# A nanobody against a Salmonella leucine-rich repeat protein

The binder covers a row of strands and their adjoining loops on a leucine-rich repeat domain-containing protein from Salmonella enterica, a surface with a hydrophobic patch bordered by polar and charged side chains. Structures and binding effects alike are model predictions, untested by assay.

Target: MFDLIKHLNENDIEHTVSDLGNITVTGNLDLRHVSGVDALPDNLTVVGALNLSYTSITNLPDNLTFSSLDLRDTSITNLPDNLTVGEVVFLSRSSTITIPDNFSGTTVFLDA

Starting nanobody, the first lead: EVQLVESGGGLVQAGGSLRLSCVASGITLEDYITAWYRQPPGNERDWVATIYGSSKVYADSVKGRFTVSRDNAKNTLYLQMNSLEPEDTATYYCWDFGENIWGQGTLVTVSS

Predicted starting complex, target first:
């Protein structure tokens, strides 16, 4: 399982950890092309942009919060109904992802 | 330092046209997902259009009237706005996903 805290520390990415162990990344988190990103911890907050494109992730964690999210070229098949979306989610035009009826963000489908 | 600087806003009569520009420095626009947003007076910011590579996507409210484009030699993003309506009155912002950077905005006022 991907060790997000180790990654954040090794790359000097500013973050906080709550008393319950919940991680907040105070800016952007770019995991594009990072090997081994197969999962993220529940209750993760990324204040800015979260880039998960071209990762091996198959499921988004519970209660994920972000401003914008890039999911192009991942194996994600659905967006959970408990996301907190500031602006937008980018998806591959070829994606067959299931989007919840009550999804509050903008979805934008892009060519590769 | 990354900067996005919008220009081209102004007062225009309904049915008219304007072209907005967004000059980028510190990033190469060709490599990034970039977008136009707009904020009507007293309202939340709304997505207008996104460009990445040759892929262009528009909000339903502007489809067929607005065209986003990029001049790679000038590192400039454009929004051509035709058949303007009073409802298009807003401050228009250029945005970059990768750095999560917004421009200062340029005001478009469409009079009836």
């Amino acid at each position: 399982m991907f060790d997000l805290i180790k990654h954040l520390n090794e790359n000097d990415i500013e973050h906080t950890v709550s008393d319950l162990g919940n991680i907040t990344v105070t800016g952007n988190l770019d995991l594009r092309h990072v090997s081994g990103v197969d999962a993220l911890p529940d209750n993760l907050t990324v204040v800015g942009a979260l880039n998960l494109s071209y990762t091996s992730i198959t499921n988004l964690p519970d209660n994920l919060t972000f401003s914008s999210l890039d999911l192009r070229d991942t194996s994600i098949t659905n967006l959970p109904d408990n996301l907190t979306v500031g602006e937008v989610v980018f998806l591959s035009r070829s994606s067959t992802i299931t989007i919840p009826d009550n999804f509050s963000g903008t979805t934008v489908f892009l060519d590769a | 330092e990354v900067q996005l600087v919008e220009s081209g806003g102004g007062l225009v009569q309904a049915g008219g046209s304007l072209r907005l520009s967004c000059v980028a420095s510190g990033i190469t626009l060709e490599d990034y997902i970039t977008a136009w947003y707009r904020q009507p007076p007293g309202n939340e910011r709304d997505w207008v259009a996104t460009i990445y590579g040759s892929s262009k996507v528009y909000a339903d409210s502007v489809k067929g009237r607005f065209t986003v484009s990029r001049d790679n030699a000038k590192n400039t993003l454009y929004l051509q706005m035709n058949s303007l309506e009073p409802e298009d009155t807003a401050t228009y912002y250029c945005w970059d996903f990768g750095e999560n950077i917004w421009g200062q905005g340029t005001l478009v006022t469409v009079s009836s």

Numbering is sequential along each chain, and all substitutions are in the binder.

## 1. S55T/F97Y

S55T/F97Y scores far below the starting design, and no reliable complex is modelled. Binder Ser55, in CDR2, hydrogen-bonds to the backbone of target Asp111, while Phe97, in CDR3, lies against target Ala49, Asn51, Ser68, Leu69, Asp70 and Phe90. This mutant cannot separate the added methyl from the added hydroxyl.

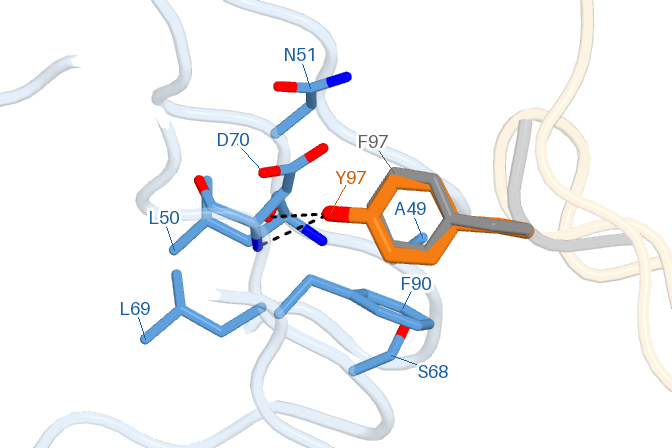
F97Y near target Ala49, Asp70 and Phe90, with the old side chain gray, the new one orange and target residues blue. Dashes in these pictures mark polar contacts in a single prediction; only those that persist from model to model count as bonds in the text.

## 2. V57Y/N100Y

V57Y/N100Y is predicted to bind much more weakly. In the lead, CDR2 Val57 touches target Val108, and CDR3 Asn100 only grazes target Asn28, Gly48 and Ala49. Either large ring might crowd the interface, but the mutant's placement is too uncertain to tell.

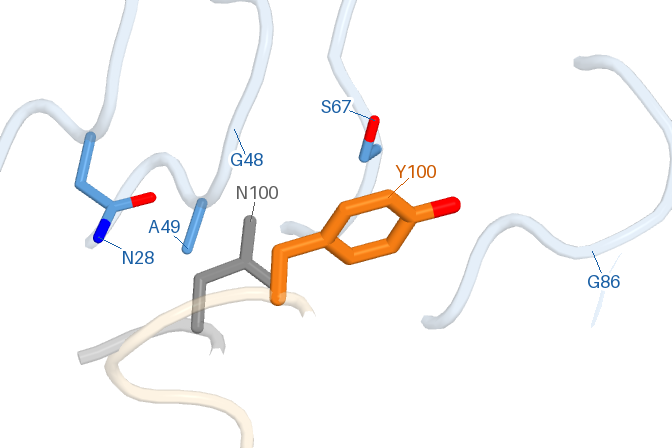
N100Y near target Asn28, Gly48 and Ala49.

## 3. Y52N/F97E

Y52N/F97E ranks far worse, with no dependable binding position. It removes two aromatic rings, including that of CDR2 Tyr52, which rests against target Arg72. Glutamate at 97 would also bring negative charge near target Asp70, a plausible liability.

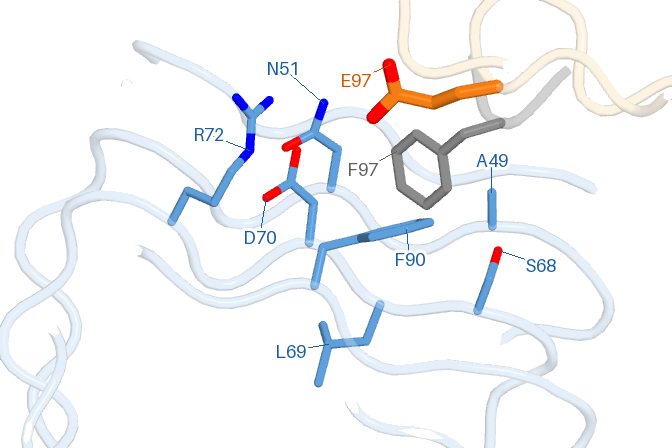
F97E laid onto the earlier design's pose, near target Asp70, Arg72 and Phe90.

## 4. Y52F/F97Y

Y52F/F97Y is far inferior by the score. Both rings remain, with a hydroxyl removed at 52 and added at 97, yet the model cannot settle on a complex. F97Y, shared with mutant 1, is the suspect.

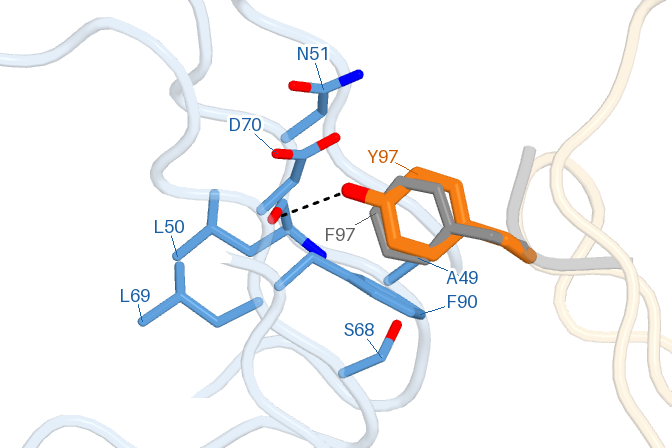
F97Y among target Asn51, Ser68, Asp70 and Phe90.

## 5. I33M/T50I

I33M/T50I is expected to reduce affinity. Methionine at CDR1 position 33 keeps isoleucine's contacts with target Phe90 and Leu110. Isoleucine at CDR2 position 50 retains target Val108 and adds Phe90, while binder Val57 gains target Leu110. These extra hydrophobic contacts leave the decline unexplained.

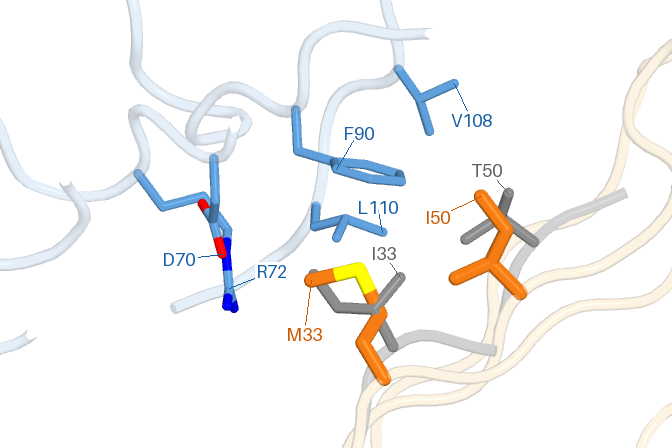
I33M/T50I beside target Phe90, Val108 and Leu110.

## 6. Y52F

Y52F scores level with the current lead and is not kept. Phenylalanine meets target Arg72 as tyrosine does, suggesting that the ring makes this contact and the hydroxyl is dispensable.

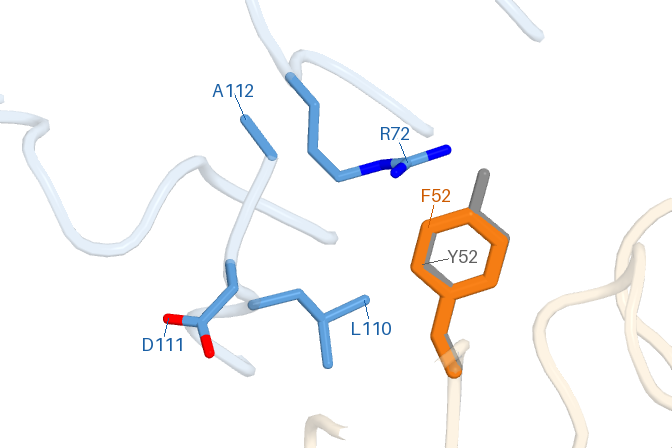
Y52F beside target Arg72 and Leu110.

## 7. F97Y

F97Y alone is predicted to bind far more weakly, and no trustworthy complex emerges. This substitution could therefore account for mutants 1 and 4 by itself. The site around target Ala49, Asp70 and Phe90 may lack room for the hydroxyl, or bury it without a hydrogen-bond partner.

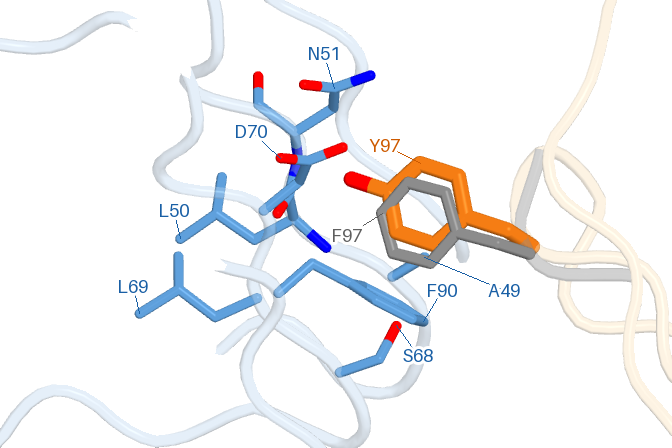
F97Y near target Ala49, Leu69, Asp70 and Phe90.

## 8. T50P

T50P is expected to enhance affinity greatly and becomes the current lead. Proline touches target Phe90, whereas threonine touched Val108. Binder Tyr52 gains target Ala112, and the backbone of binder Lys56 hydrogen-bonds to target Arg93; binder Trp47 and Val57 lose contact with target Thr106 and Val108, respectively.

Isoleucine also reached Phe90 in mutant 5, so that contact is probably not the whole explanation. Proline's compact, rigid ring may seat CDR2 more favorably.

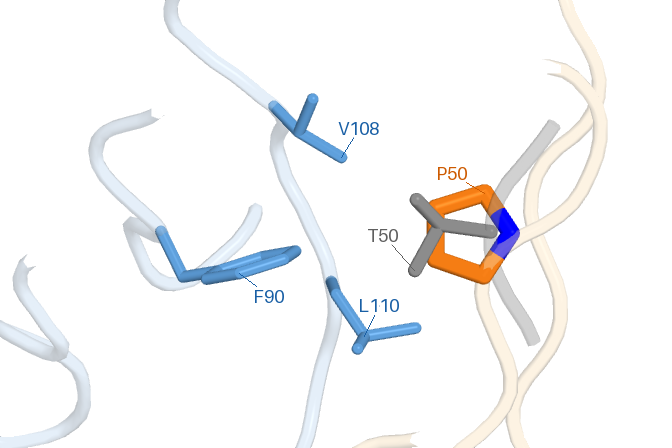
T50P beside target Phe90, Val108 and Leu110.

## 9. Y52D/F97L

Y52D/F97L ranks worse than the new lead. Binder Asp52 forms a salt bridge with target Arg72 but gives up the ring's contacts with Leu110 and Ala112. Binder Leu97 retains only target Asp70, although Val57 gains target Leu110. The charge pair apparently cannot repay the lost aromatic surface.

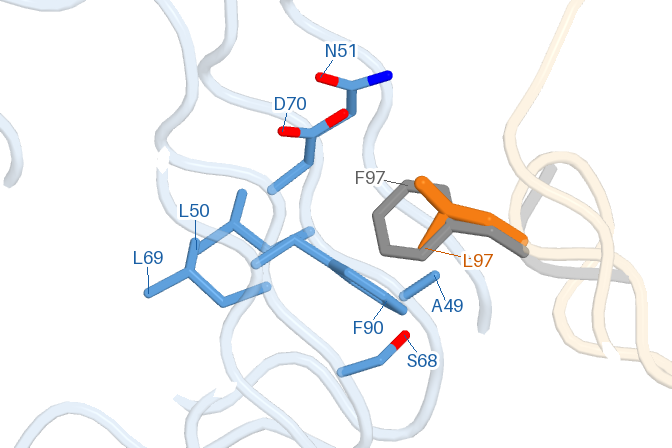
F97L near target Ala49, Asp70 and Phe90.

## 10. G53R/S55D

G53R/S55D is superior by the score and is carried forward. Binder Asp55 preserves the hydrogen bond to the target's Asp111 backbone, adds a salt bridge to Arg93 and touches Leu110, though it sits near Asp111's like charge. CDR2 position 53 makes no lasting target contact as glycine or arginine. The salt bridge is a plausible cause, but neither substitution is tested alone.

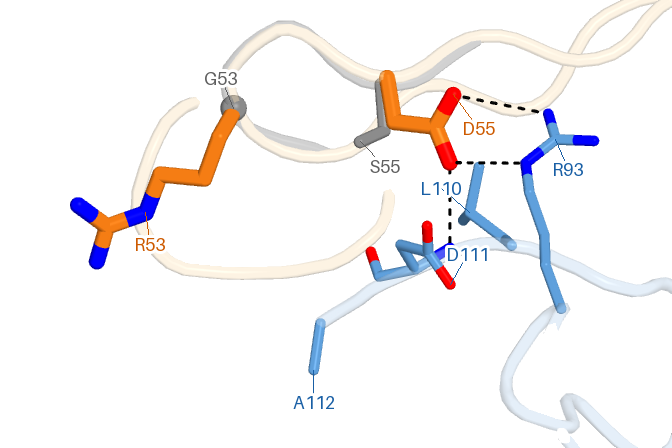
G53R/S55D near target Arg93, Leu110 and Asp111.

## 11. I33M/P50R

I33M/P50R scores far below the current lead and cannot be placed reliably. In the lead, binder Ile33 touches target Arg72, Phe90 and Leu110, and Pro50 shares Phe90. A long, charged arginine seems ill suited to this hydrophobic patch, but methionine may also contribute.

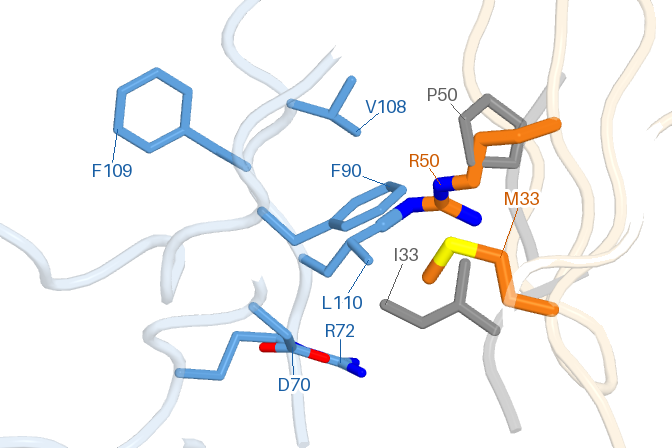
I33M/P50R near target Arg72, Phe90 and Leu110.

## 12. F97W

F97W is expected to reduce affinity sharply. Tryptophan keeps most of phenylalanine's contacts, losing target Leu69, while binder Trp47 regains target Thr106. Such small changes hardly explain the drop; the larger ring may fit this site poorly.

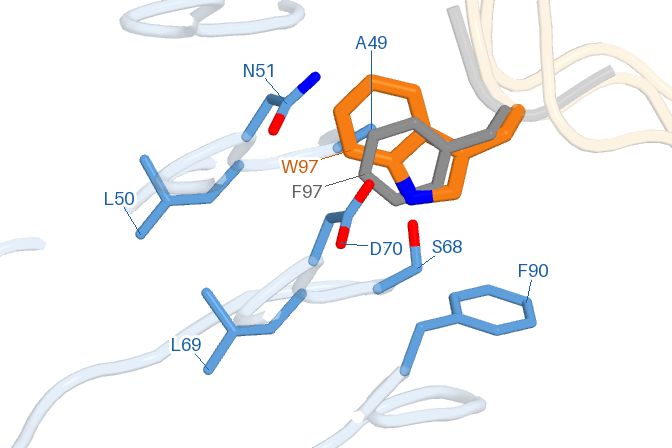
F97W among target Asn51, Leu69, Asp70 and Phe90.

## 13. V57L

V57L is predicted to bind more weakly. Like valine in the lead, leucine only brushes target Arg93, Val108, Phe109 and Leu110. Binder Pro50 loses target Phe90 and binder Phe97 loses target Leu50, so the longer side chain may disturb the fit without adding useful contact.

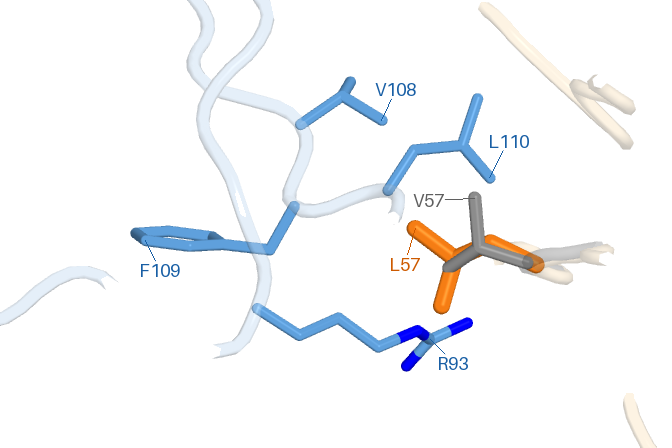
V57L near target Arg93, Val108 and Leu110.

## 14. P50N

P50N is far inferior by the score. Asparagine touches target Phe90 and Val108, and binder Trp95 gains target Val88. However, binder Tyr52 and Asp55 both lose target Leu110, and the backbone hydrogen bond from binder Lys56 to target Arg93 disappears. This supports the idea that proline positions the rest of CDR2.

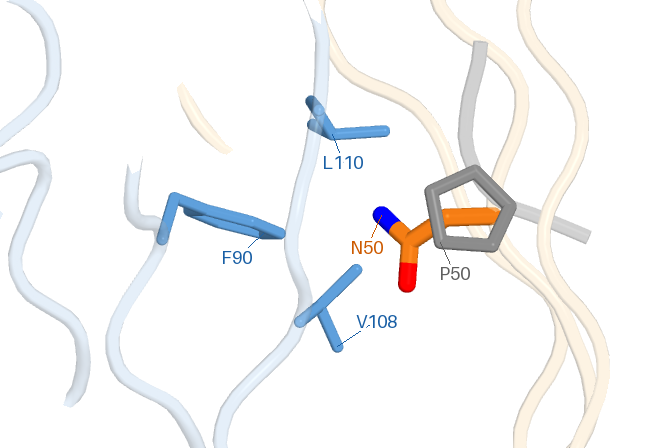
P50N beside target Phe90, Val108 and Leu110.

## 15. I51T

I51T leaves predicted affinity essentially unchanged, and the lead stands. Either side chain at this CDR2 position merely skims target Leu110, which may explain the tolerance. Binder Pro50 gains target Val108 without evident benefit.

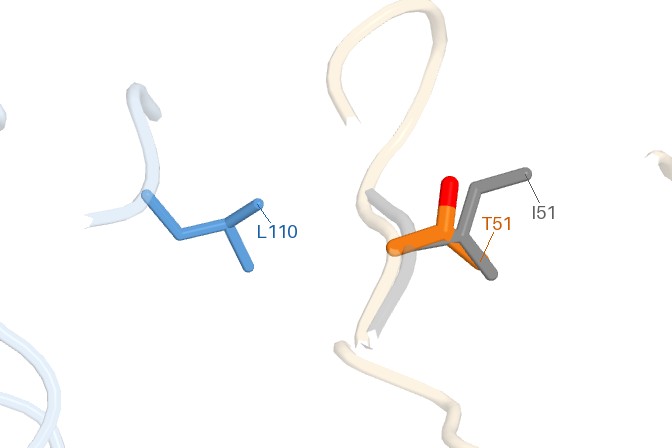
I51T near target Leu110.

## 16. I33M

I33M alone ranks far worse. Methionine still meets target Arg72, Phe90 and Leu110, and only binder Phe97's contact with target Leu50 is lost, so the contacts explain little. Isoleucine's branched, less flexible shape may suit this patch better, consistent with mutants 5 and 11.

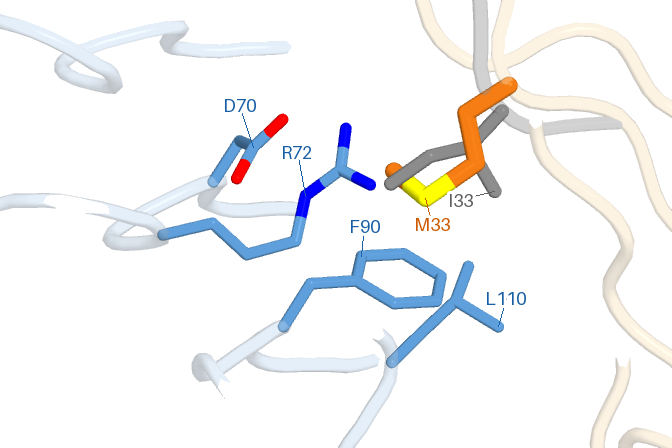
I33M beside target Arg72, Phe90 and Leu110.

## 17. Y32S

Y32S ties approximately with the current lead and is set aside. Binder Tyr32, in CDR1, hydrogen-bonds to target Asp30 and leans against target Arg32; serine maintains neither contact. Binder Phe97 again loses target Leu50. All three interactions appear dispensable.

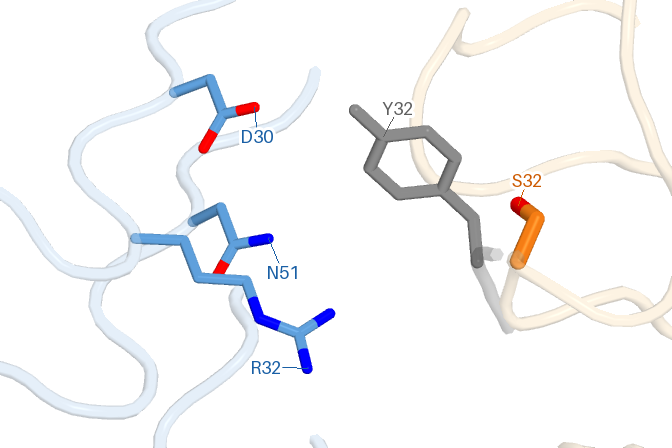
Y32S near target Asp30, Arg32 and Asn51.

## 18. Y32R

Y32R is predicted to bind more tightly and becomes the current lead. The new arginine has no persistent target contact, and binder Phe97 loses target Leu50. Meanwhile, binder Trp95 gains target Val88, and the backbone of binder Gly98 hydrogen-bonds to target Asn28. Since serine also removes the tyrosine without benefit, arginine itself seems to matter, perhaps by indirectly adjusting CDR3.

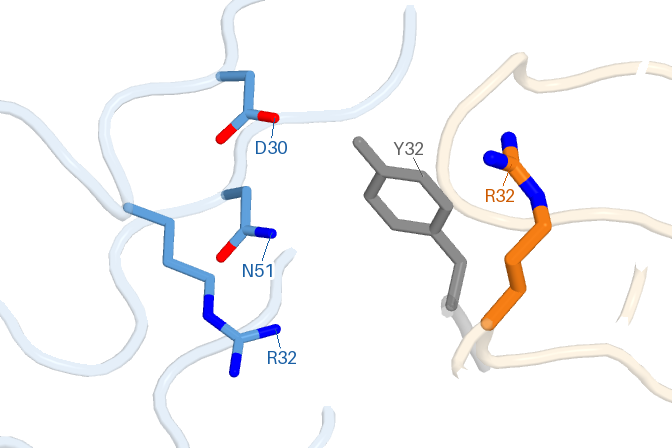
Y32R near target Asp30, Arg32 and Asn51.

## 19. F97R/G98S

F97R/G98S scores far below the lead, with no credible complex. Arginine replaces the ring that spans the target from Ala49 to Phe90, and serine adds a side chain where glycine's backbone meets target Asn28. Either could disrupt CDR3, and their effects are not separated.

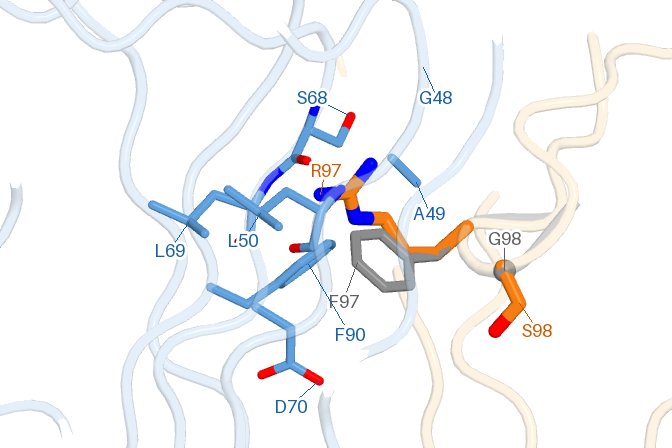
F97R/G98S laid onto the earlier design's pose, near target Ala49, Asp70 and Phe90.

## The resulting design

The best design is mutant 18, which carries Y32R/T50P/G53R/S55D. It ranks far better than the start, and its interface is modelled with confidence.

Final sequence: EVQLVESGGGLVQAGGSLRLSCVASGITLEDRITAWYRQPPGNERDWVAPIYRSDKVYADSVKGRFTVSRDNAKNTLYLQMNSLEPEDTATYYCWDFGENIWGQGTLVTVSS

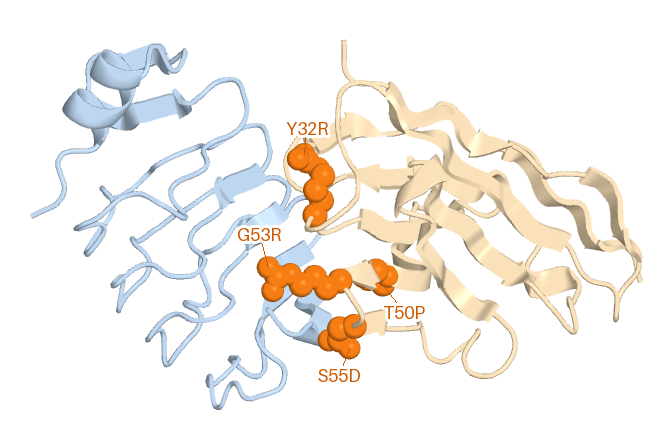
The whole final complex, with the target pale blue, the binder pale orange and side chains that differ from the start as orange spheres.

## What this target wants

The predictions favor closely fitted nonpolar side chains around target Phe90: phenylalanine at binder position 97, branched isoleucine at 33 and proline at 50. Valine is preferred to leucine at binder position 57, beside target Val108 and Leu110. An aromatic ring at 52 suits target Arg72, with or without a hydroxyl. Binder Trp95, Trp47, Trp102 and the salt bridge from Arg45 to target Glu87 also support the modelled interface, but are never varied.

At the edges, the predictions favor binder Asp55 facing target Arg93, tested only together with Arg53, and arginine at binder position 32, whose benefit seems indirect. Binder Gly98 and Glu99 supply backbone hydrogen bonds to target Asn28, while position 51 tolerates threonine.

The clearest substitutions to avoid are tyrosine or tryptophan at 97, methionine at 33 and asparagine at 50; every mutant that replaces binder Phe97 ranks worse. Around target Phe90, the predictions appear to reward shape more than added bulk or extra contacts.